# Fitting a minibinder to an Agaricus bisporus phosphotransferase domain

The surface in question is a patchwork of helices, strands and loops, with hydrophobic side chains lying among polar and acidic ones. It belongs to an aminoglycoside phosphotransferase domain-containing protein from Agaricus bisporus.

Target sequence: MSLSDLVHIANQLSSILTQMSSIKSRFICSVKNQALRNFFYPPSFEPKHPFSNSFFHRLPRNDAIHFVHGDLVPPNIMVEDSTITGIIDWASGGFYPSHWEYCRMWQYTSGNWVYILERVFPGRPRRMEIEAHRKLISMLANNF

Starting 67-residue binder: MTAEEKRRLLEQVERNITREEGKRLGQLLLNIMMLAGVPFTREEREAIDAVARRVVRVHGLKPLEEL

A model of the two together, with the target as the first chain:
């Protein structure tokens, strides 16, 4: 795949992300709604939430909530001649804080994908937030 | 939108997907969710995904991962 192909994919992906981010919600509406709402908007902080410690405070708390795919990575993006032709695996789709998509996308590490992401998201990857997100997802899957 | 209306939209997408619409299935799903103004349930998202995966297989769409 040429560098111009990767730039073309990056531009299309940026447009898709912009369209998705225009669909706002006041509330997180996802497969893990209650656990995520408790983490980001605790009503009264309960001792049974291990996510309250300083490590998970690295995640943004006041991001806008918008439509997110939740697993927007190369296996789920269909391409023909550098044109994005489809996006699949919407099972994690929903309304999340805006950093959610960013953190998930950066967890896939192939060279072509990293090149695309560097054009979609200027600047160095926010590694501490990406790792905190990965650990948060793992802990939520274990029903805590 | 009612659950019945959401199911009808999902069935309509499945019946009417052509090769070109299959190439843009993600955009079609996004547009449906924007028009509905309410997120689909888990079951509805899984049904949409099943249609999307069938379209990928039938029309030979290739993931970015393979390129």
């Amino acid at each position: 795949m040429s560098l111009s192909d990767l730039v073309h994919i990056a531009n299309q992906l940026s447009s898709i992300l912009t369209q998705m981010s225009s669909i706002k919600s006041r509330f997180i509406c996802s497969v893990k709604n209650q656990a995520l709402r408790n983490f980001f908007y605790p009503p009264s902080f309960e001792p049974k939430h291990p996510f309250s410690n300083s490590f998970f405070h690295r995640l943004p708390r006041n991001d806008a909530i918008h439509f997110v795919h939740g697993d927007l990575v190369p296996p789920n993006i269909m391409v023909e001649d550098s044109t994005i032709t489809g996006i699949i695996d919407w099972a994690s789709g929903g309304f999340y804080p805006s950093h959610w998509e960013y953190c998930r996308m950066w967890q896939y590490t192939s060279g072509n994908w990293v090149y695309i992401l560097e054009r979609v998201f200027p600047g160095r990857p926010r590694r501490m937030e990406i790792e905190a997100h990965r650990k948060l997802i793992s802990m939520l899957a274990n029903n805590f | 939108m009612t659950a019945e209306e959401k199911r009808r939209l999902l069935e309509q997408v499945e019946r009417n997907i052509t090769r070109e619409e299959g190439k843009r299935l993600g955009q079609l799903l996004l547009n449906i969710m924007m028009l509905a103004g309410v997120p689909f349930t888990r079951e509805e998202r899984e049904a949409i995904d099943a249609v999307a995966r069938r379209v990928v297989r039938v029309h030979g769409l290739k993931p970015l991962e393979e390129l």

All structures and binding effects here are computed rather than measured, and they may be mistaken. Each variant is built on and compared with the template, meaning the best design so far. The starting binder is the first template, and it has no reliable modelled position on the target.

## 1. Lys23Arg

Would Lys23Arg, in the binder's second helix, be a predicted gain or loss for binding? The lysine has no known target partner.

Neither one. The binder still cannot be placed reliably, so exchanging one positive side chain for another reveals little. The template stays.

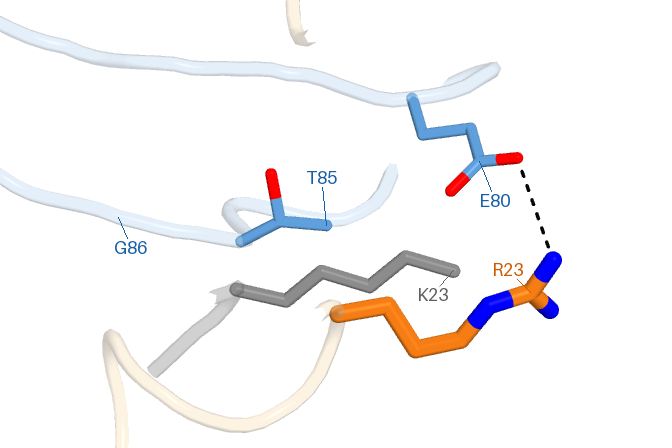
Lys23Arg near target Glu80, Thr85 and Gly86, with the old side chain gray, the new one orange and target residues blue. Each close-up shows one of several predicted models, with close polar atoms joined by dashes; only those that persist from model to model count as bonds in the text.

## 2. Glu65Ala

Suppose Glu65Ala were introduced into the binder's tail loop, where the glutamate's contacts are unknown. What would happen to predicted binding?

Probably little change at all. Removing this negative charge does not settle the binder onto the target, and the alanine is not kept.

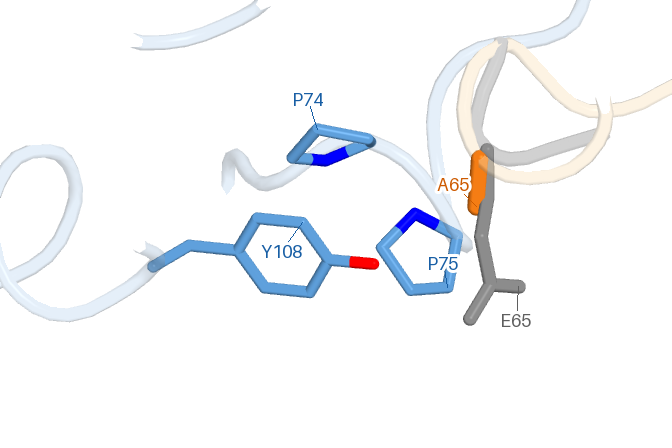
Glu65Ala near target Pro74, Pro75 and Tyr108.

## 3. Met34Leu/Glu65Asp

Is Met34Leu/Glu65Asp predicted to give a stronger binder, a weaker binder or no change? Neither the second-helix methionine nor the tail glutamate has established contacts.

No change. Both substitutions broadly preserve the original chemistry, and the placement remains uncertain. The starting design is still the template.

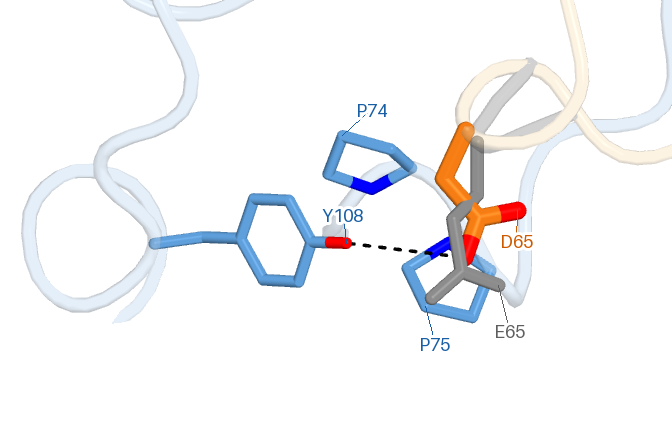
Glu65Asp near target Pro74, Pro75 and Tyr108.

## 4. Pro63Phe/Glu65Ser

Would Pro63Phe/Glu65Ser be a gain or a loss for modelled binding? Both original residues lie in the tail, without defined target partners.

A gain, and the binder now takes a credible position. Phe63 rests against target Pro75, Asn76, Met78 and Ile88. Ser65 lies against target Pro74 and Pro75, forming a backbone-to-backbone hydrogen bond with Pro74.

The aromatic ring plausibly anchors the tail on a largely hydrophobic patch, and replacing proline may free the backbone to fit. Neither substitution is tested alone, so they share the credit and both enter the template.

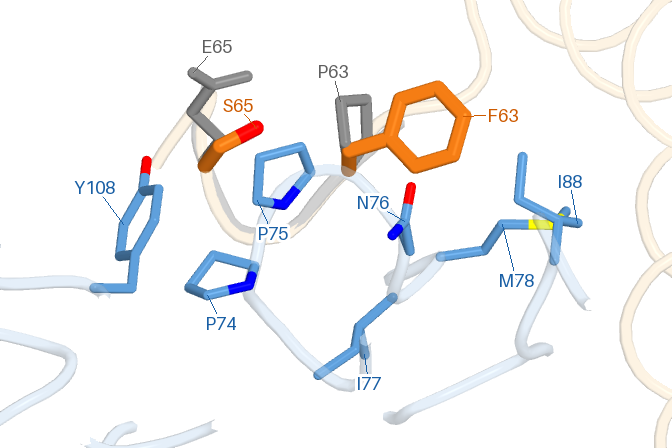
Pro63Phe/Glu65Ser with target Pro74, Pro75, Asn76, Ile77, Met78, Ile88 and Tyr108.

## 5. Arg42Lys

Suppose Arg42Lys were made in the third helix, where the arginine just grazes target Phe144. How would predicted binding respond?

It would probably change very little. Lys42 leans on target Val31, suggesting that either long, positive side chain can serve here. Arginine is retained.

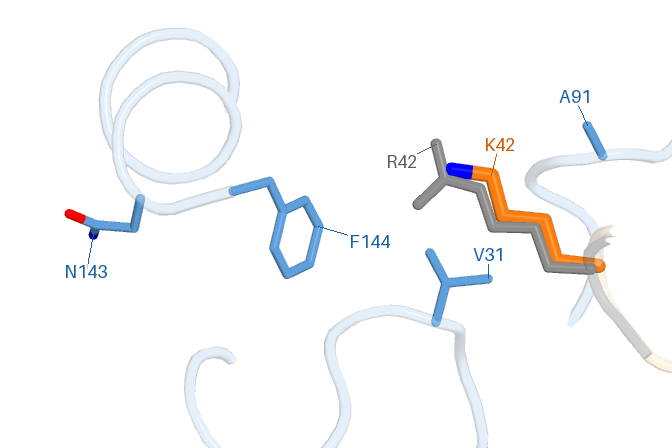
Arg42Lys with target Val31, Ala91, Asn143 and Phe144.

## 6. Val38Thr

Where does the prediction put Val38Thr: stronger, weaker or unchanged? The valine, in the loop after the second helix, lies against target Gly93.

Unchanged. Thr38 touches target Phe67 instead, and other contacts shift. Binder Gln27 and Arg42 gain hydrogen bonds to the backbone of target Thr85 and Ala91, respectively, and binder Leu30 meets target Ile87. Meanwhile, binder Leu29 leaves target Trp90, and binder Met34 leaves target Ile23 and Phe67. These shifts may cancel out, and valine stays.

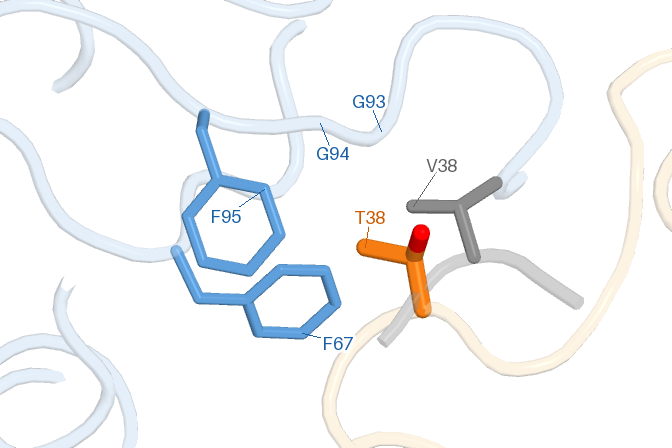
Val38Thr with target Phe67, Gly93, Gly94 and Phe95.

## 7. Arg53Thr

Would Arg53Thr help or hurt predicted binding? This third-helix arginine forms a salt bridge with target Asp89, hydrogen-bonds to target Asn76 and lies across target Ile88.

It is a large loss, leaving the binder without a dependable placement. Threonine is short and neutral, so it presumably supplies neither the reach nor the charge this site needs. The template keeps Arg53.

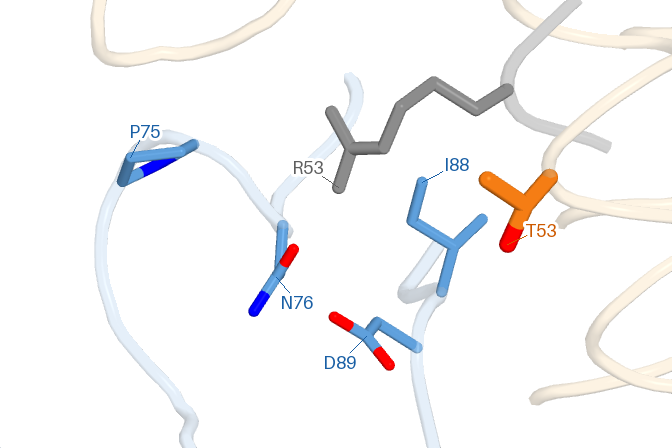
Arg53Thr with target Pro75, Asn76, Ile88 and Asp89.

## 8. Lys23Glu/Arg45Ser

Suppose the binder carried Lys23Glu/Arg45Ser. Lys23 rests on target Glu80 in a salt bridge, while third-helix Arg45 touches target Ala91 and hydrogen-bonds to the backbone of target Trp90 and Ala91. What is expected of binding?

It would probably weaken, and the modelled position becomes uncertain. Glutamate could repel target Glu80, and serine is probably too short to reach the target backbone. Either or both may be responsible, and neither is adopted.

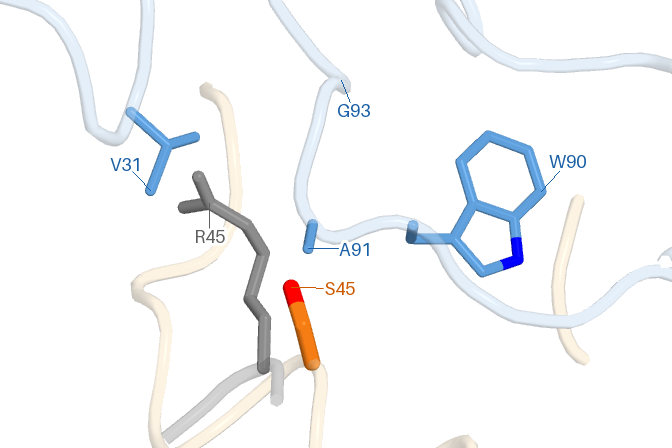
Arg45Ser with target Val31, Trp90, Ala91 and Gly93.

## 9. Arg42Gln/Leu61Ser

Should Arg42Gln/Leu61Ser be classed as a predicted stronger binder, a weaker one or no change? Arg42 brushes target Phe144, and Leu61, in the tail, brushes target Met78.

A weaker binder, with no trustworthy placement. Such light contacts do not readily explain the result. Losing a positive charge or a hydrophobic support for the tail could matter, but the pair cannot be separated. The template stands.

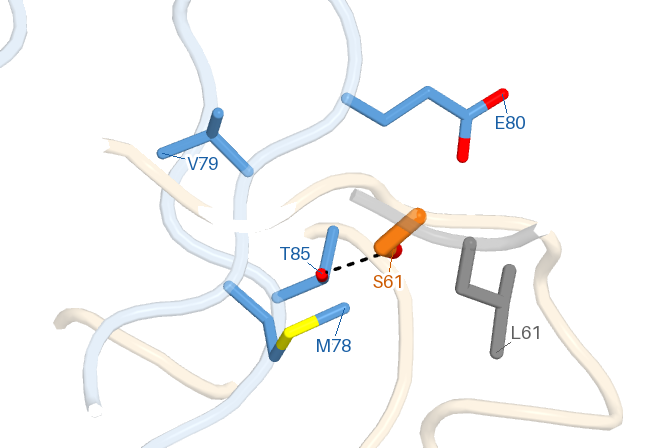
Leu61Ser with target Met78, Val79, Glu80 and Thr85.

## 10. Met34Trp

Would Met34Trp be a computed gain or loss for binding? The methionine nestles against target Gln19, Met20, Ile23 and Phe67.

A large loss, and the binder no longer docks convincingly. A bulky, rigid indole probably cannot follow the contours that a slender methionine fits. Met34 remains.

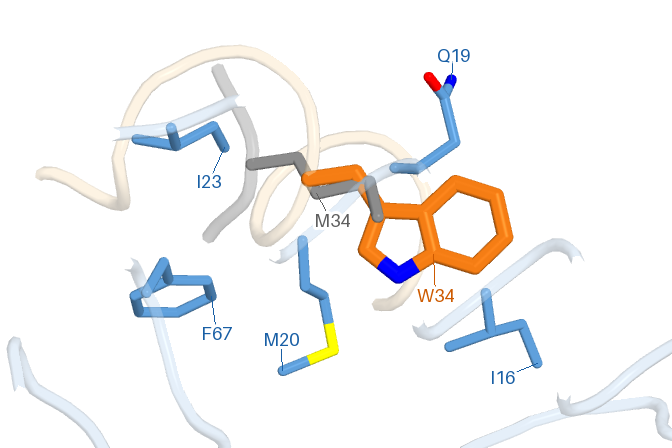
Met34Trp with target Ile16, Gln19, Met20, Ile23 and Phe67.

## 11. Asp49Asn

Suppose Asp49Asn were introduced into the third helix. The aspartate hydrogen-bonds to the backbone of target Asp89, Trp90 and Ala91, and sits against the likewise negative Asp89. What would predicted binding do?

It would likely improve. Asn49 still touches target Asp89 and hydrogen-bonds to both its backbone and its side chain. Binder Arg45 also gains a hydrogen bond to the backbone of target Gly93. The likely explanation is that a neutral amide of similar size replaces repulsion with a hydrogen bond donor. Asn49 joins the template.

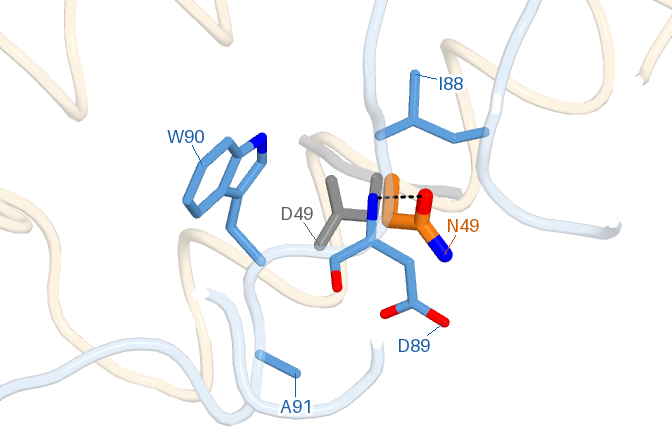
Asp49Asn with target Ile88, Asp89, Trp90 and Ala91.

## 12. Met34Ile

Does Met34Ile come out stronger, weaker or unchanged in predicted binding? In this template, the methionine contacts target Gln19 and Met20.

Much weaker, with no secure position on the target. Isoleucine is also hydrophobic, but it is shorter and branches near the backbone, so shape and reach seem to matter. Methionine is kept.

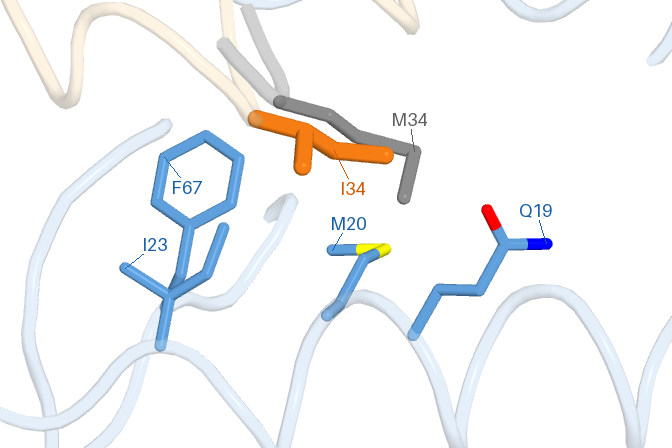
Met34Ile with target Gln19, Met20, Ile23 and Phe67.

## 13. Met34Ile/Lys62Arg

Would Met34Ile/Lys62Arg be a gain or a loss in the model? Met34 touches target Gln19 and Met20, and Lys62, in the tail, makes a backbone-to-backbone hydrogen bond with target Val79.

A large loss, again without a reliable placement. Met34Ile alone is enough to produce that result, so this variant shows only that Arg62 does not rescue it. Both substitutions are dropped.

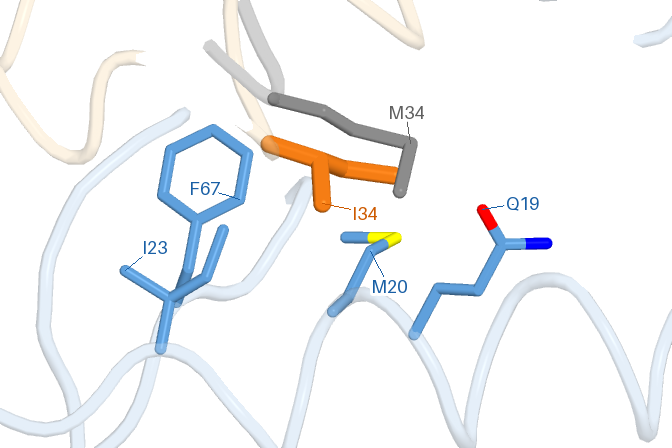
Met34Ile, from the Met34Ile/Lys62Arg variant, with target Gln19, Met20, Ile23 and Phe67.

## 14. Leu28Val/Met34Ile

Suppose Leu28Val/Met34Ile were made in the second helix. Leu28 has no consistent target partner, while Met34 meets target Gln19 and Met20. How is binding expected to fare?

It would probably weaken, though less severely than with Met34Ile alone. The binder stays docked, with Ile34 against target Ile23 and Phe67 in place of Gln19 and Met20. Binder Val38 loses touch with target Gly93. Val28 makes no lasting target contact, so any cushioning it provides is presumably indirect. The template is unchanged.

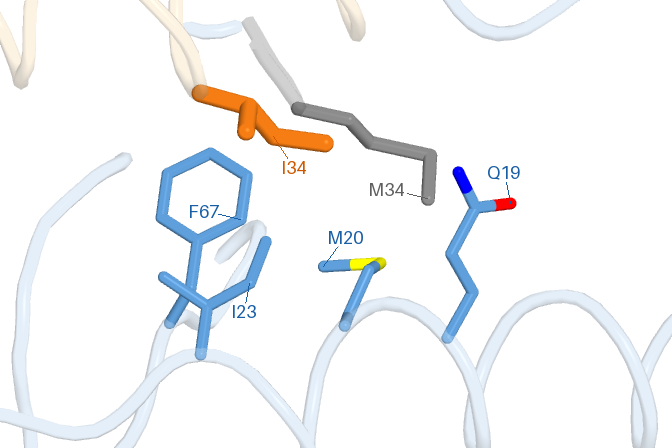
Met34Ile, from the Leu28Val/Met34Ile variant, with target Gln19, Met20, Ile23 and Phe67.

## 15. Lys62Arg

Which predicted bin takes Lys62Arg alone: stronger binder, weaker binder or no change? The lysine's backbone hydrogen-bonds to that of target Val79.

A much weaker binder, whose position becomes uncertain. The contacts do not explain this, since arginine preserves the charge and could make the same backbone bond. Lys62 stays.

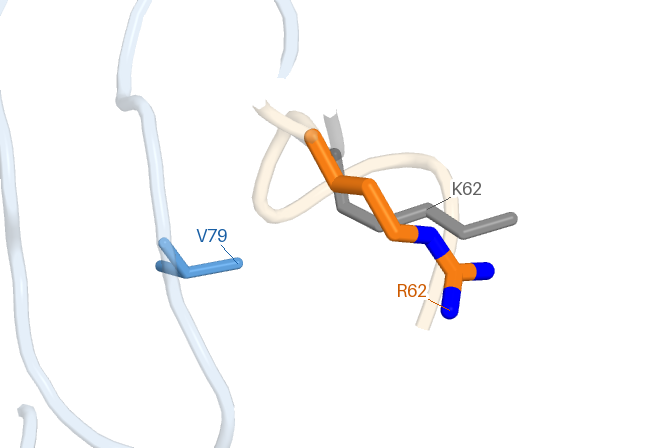
Lys62Arg with target Val79.

## 16. Leu35Ala

Would Leu35Ala be a gain or a loss for predicted binding? This second-helix leucine has no regular contact with the target.

A gain. Ala35 makes no regular contact either, but binder Ala52 now rests on target Ile88. The smaller side chain may let the helices settle differently, an indirect effect at most. Ala35 is carried forward.

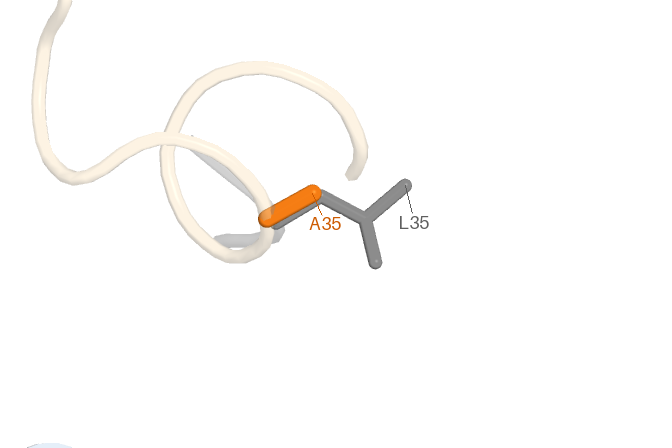
Leu35Ala, with no target residue near enough to be drawn.

## 17. Thr18Asp

Suppose Thr18Asp were placed in the loop before the second helix, where the threonine has no lasting target contact. What would happen to computed binding?

It would probably weaken greatly. Asp18 also has no lasting partner. Binder Lys23 gains contact with target Glu80, but binder Arg42 leaves target Val31, and binder Arg53 loses a hydrogen bond to the backbone of target Pro75. A change in the loop may propagate to the interface, though these shifts hardly explain so large a drop. Threonine is retained.

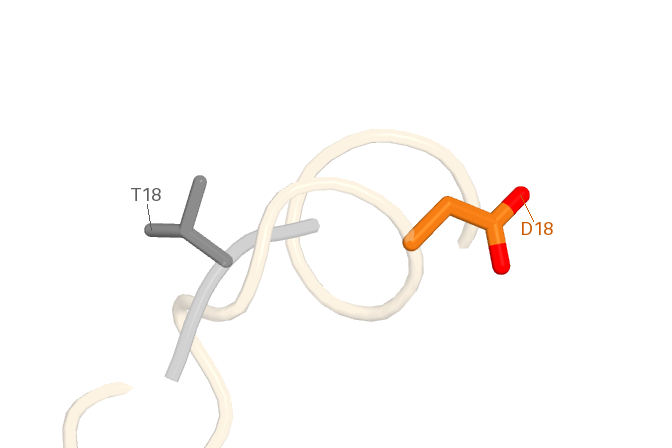
Thr18Asp, with the old binder overlaid on the new pose and no target residue near enough to be drawn.

## 18. Arg15Ala

Is Arg15Ala predicted to make the binder stronger, weaker or no different? The arginine sits in the first helix, without a persistent target partner.

Stronger. Ala15 has no such partner either, so contacts offer no explanation. Alanine suits helices and may help the binder's own fold. It enters the template.

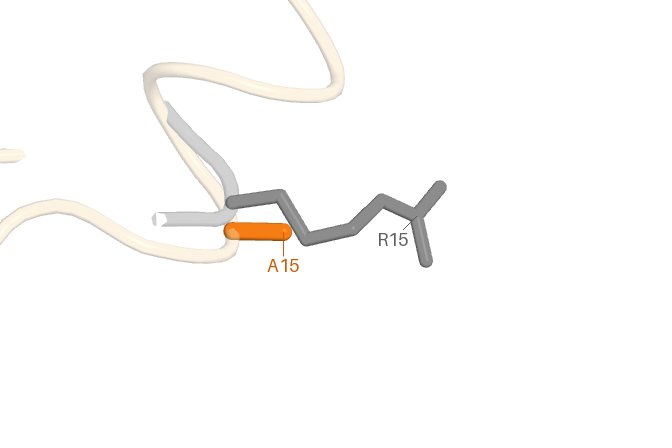
Arg15Ala, with no target residue near enough to be drawn.

## What does this target want from a binder?

The best design carries Arg15Ala/Leu35Ala/Asp49Asn/Pro63Phe/Glu65Ser. It is predicted to bind far better than the start, with a confidently modelled interface.

Final binder: MTAEEKRRLLEQVEANITREEGKRLGQLLLNIMMAAGVPFTREEREAINAVARRVVRVHGLKFLSEL

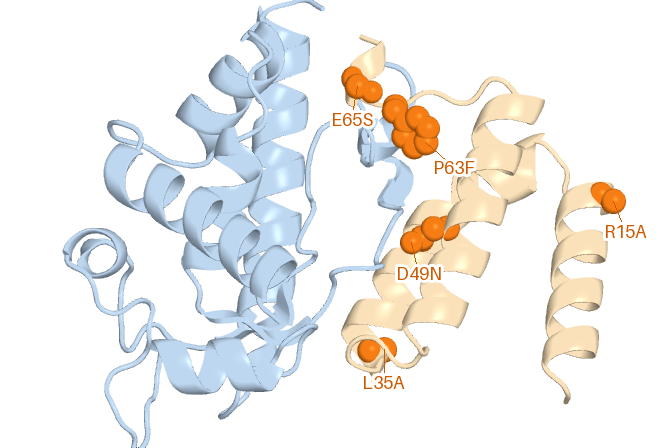
The whole final complex, with the target pale blue, the binder pale orange and side chains that differ from the start as orange spheres.

The predictions favor a tail that combines hydrophobic packing with backbone pairing. Binder Phe63 covers the patch around target Pro75, Met78 and Ile88, while binder Leu64, never varied, reaches target Ile9, Val79 and Trp113. The backbones of binder Lys62, Leu64 and the small Ser65 bond to the target between Pro74 and Val79.

In the binder's third helix, they favor hydrogen bond donors: a long, positive Arg53 and a neutral Asn49 facing target Asp89, with Arg45 reaching the backbone of target Trp90 and Ala91. In the second helix, they favor a flexible Met34 against target Gln19, Met20, Ile23 and Phe67. Nearby, binder Leu30 and Met33 cover target Trp90, and binder Lys23 pairs with target Glu80. Away from the interface, alanine is preferred at binder positions 15 and 35.

The predictions argue against an acid at binder position 49, a short neutral residue at 53, and tryptophan or isoleucine at 34. They also disfavor Lys62Arg and Thr18Asp, a reminder that even conservative or peripheral substitutions need checking.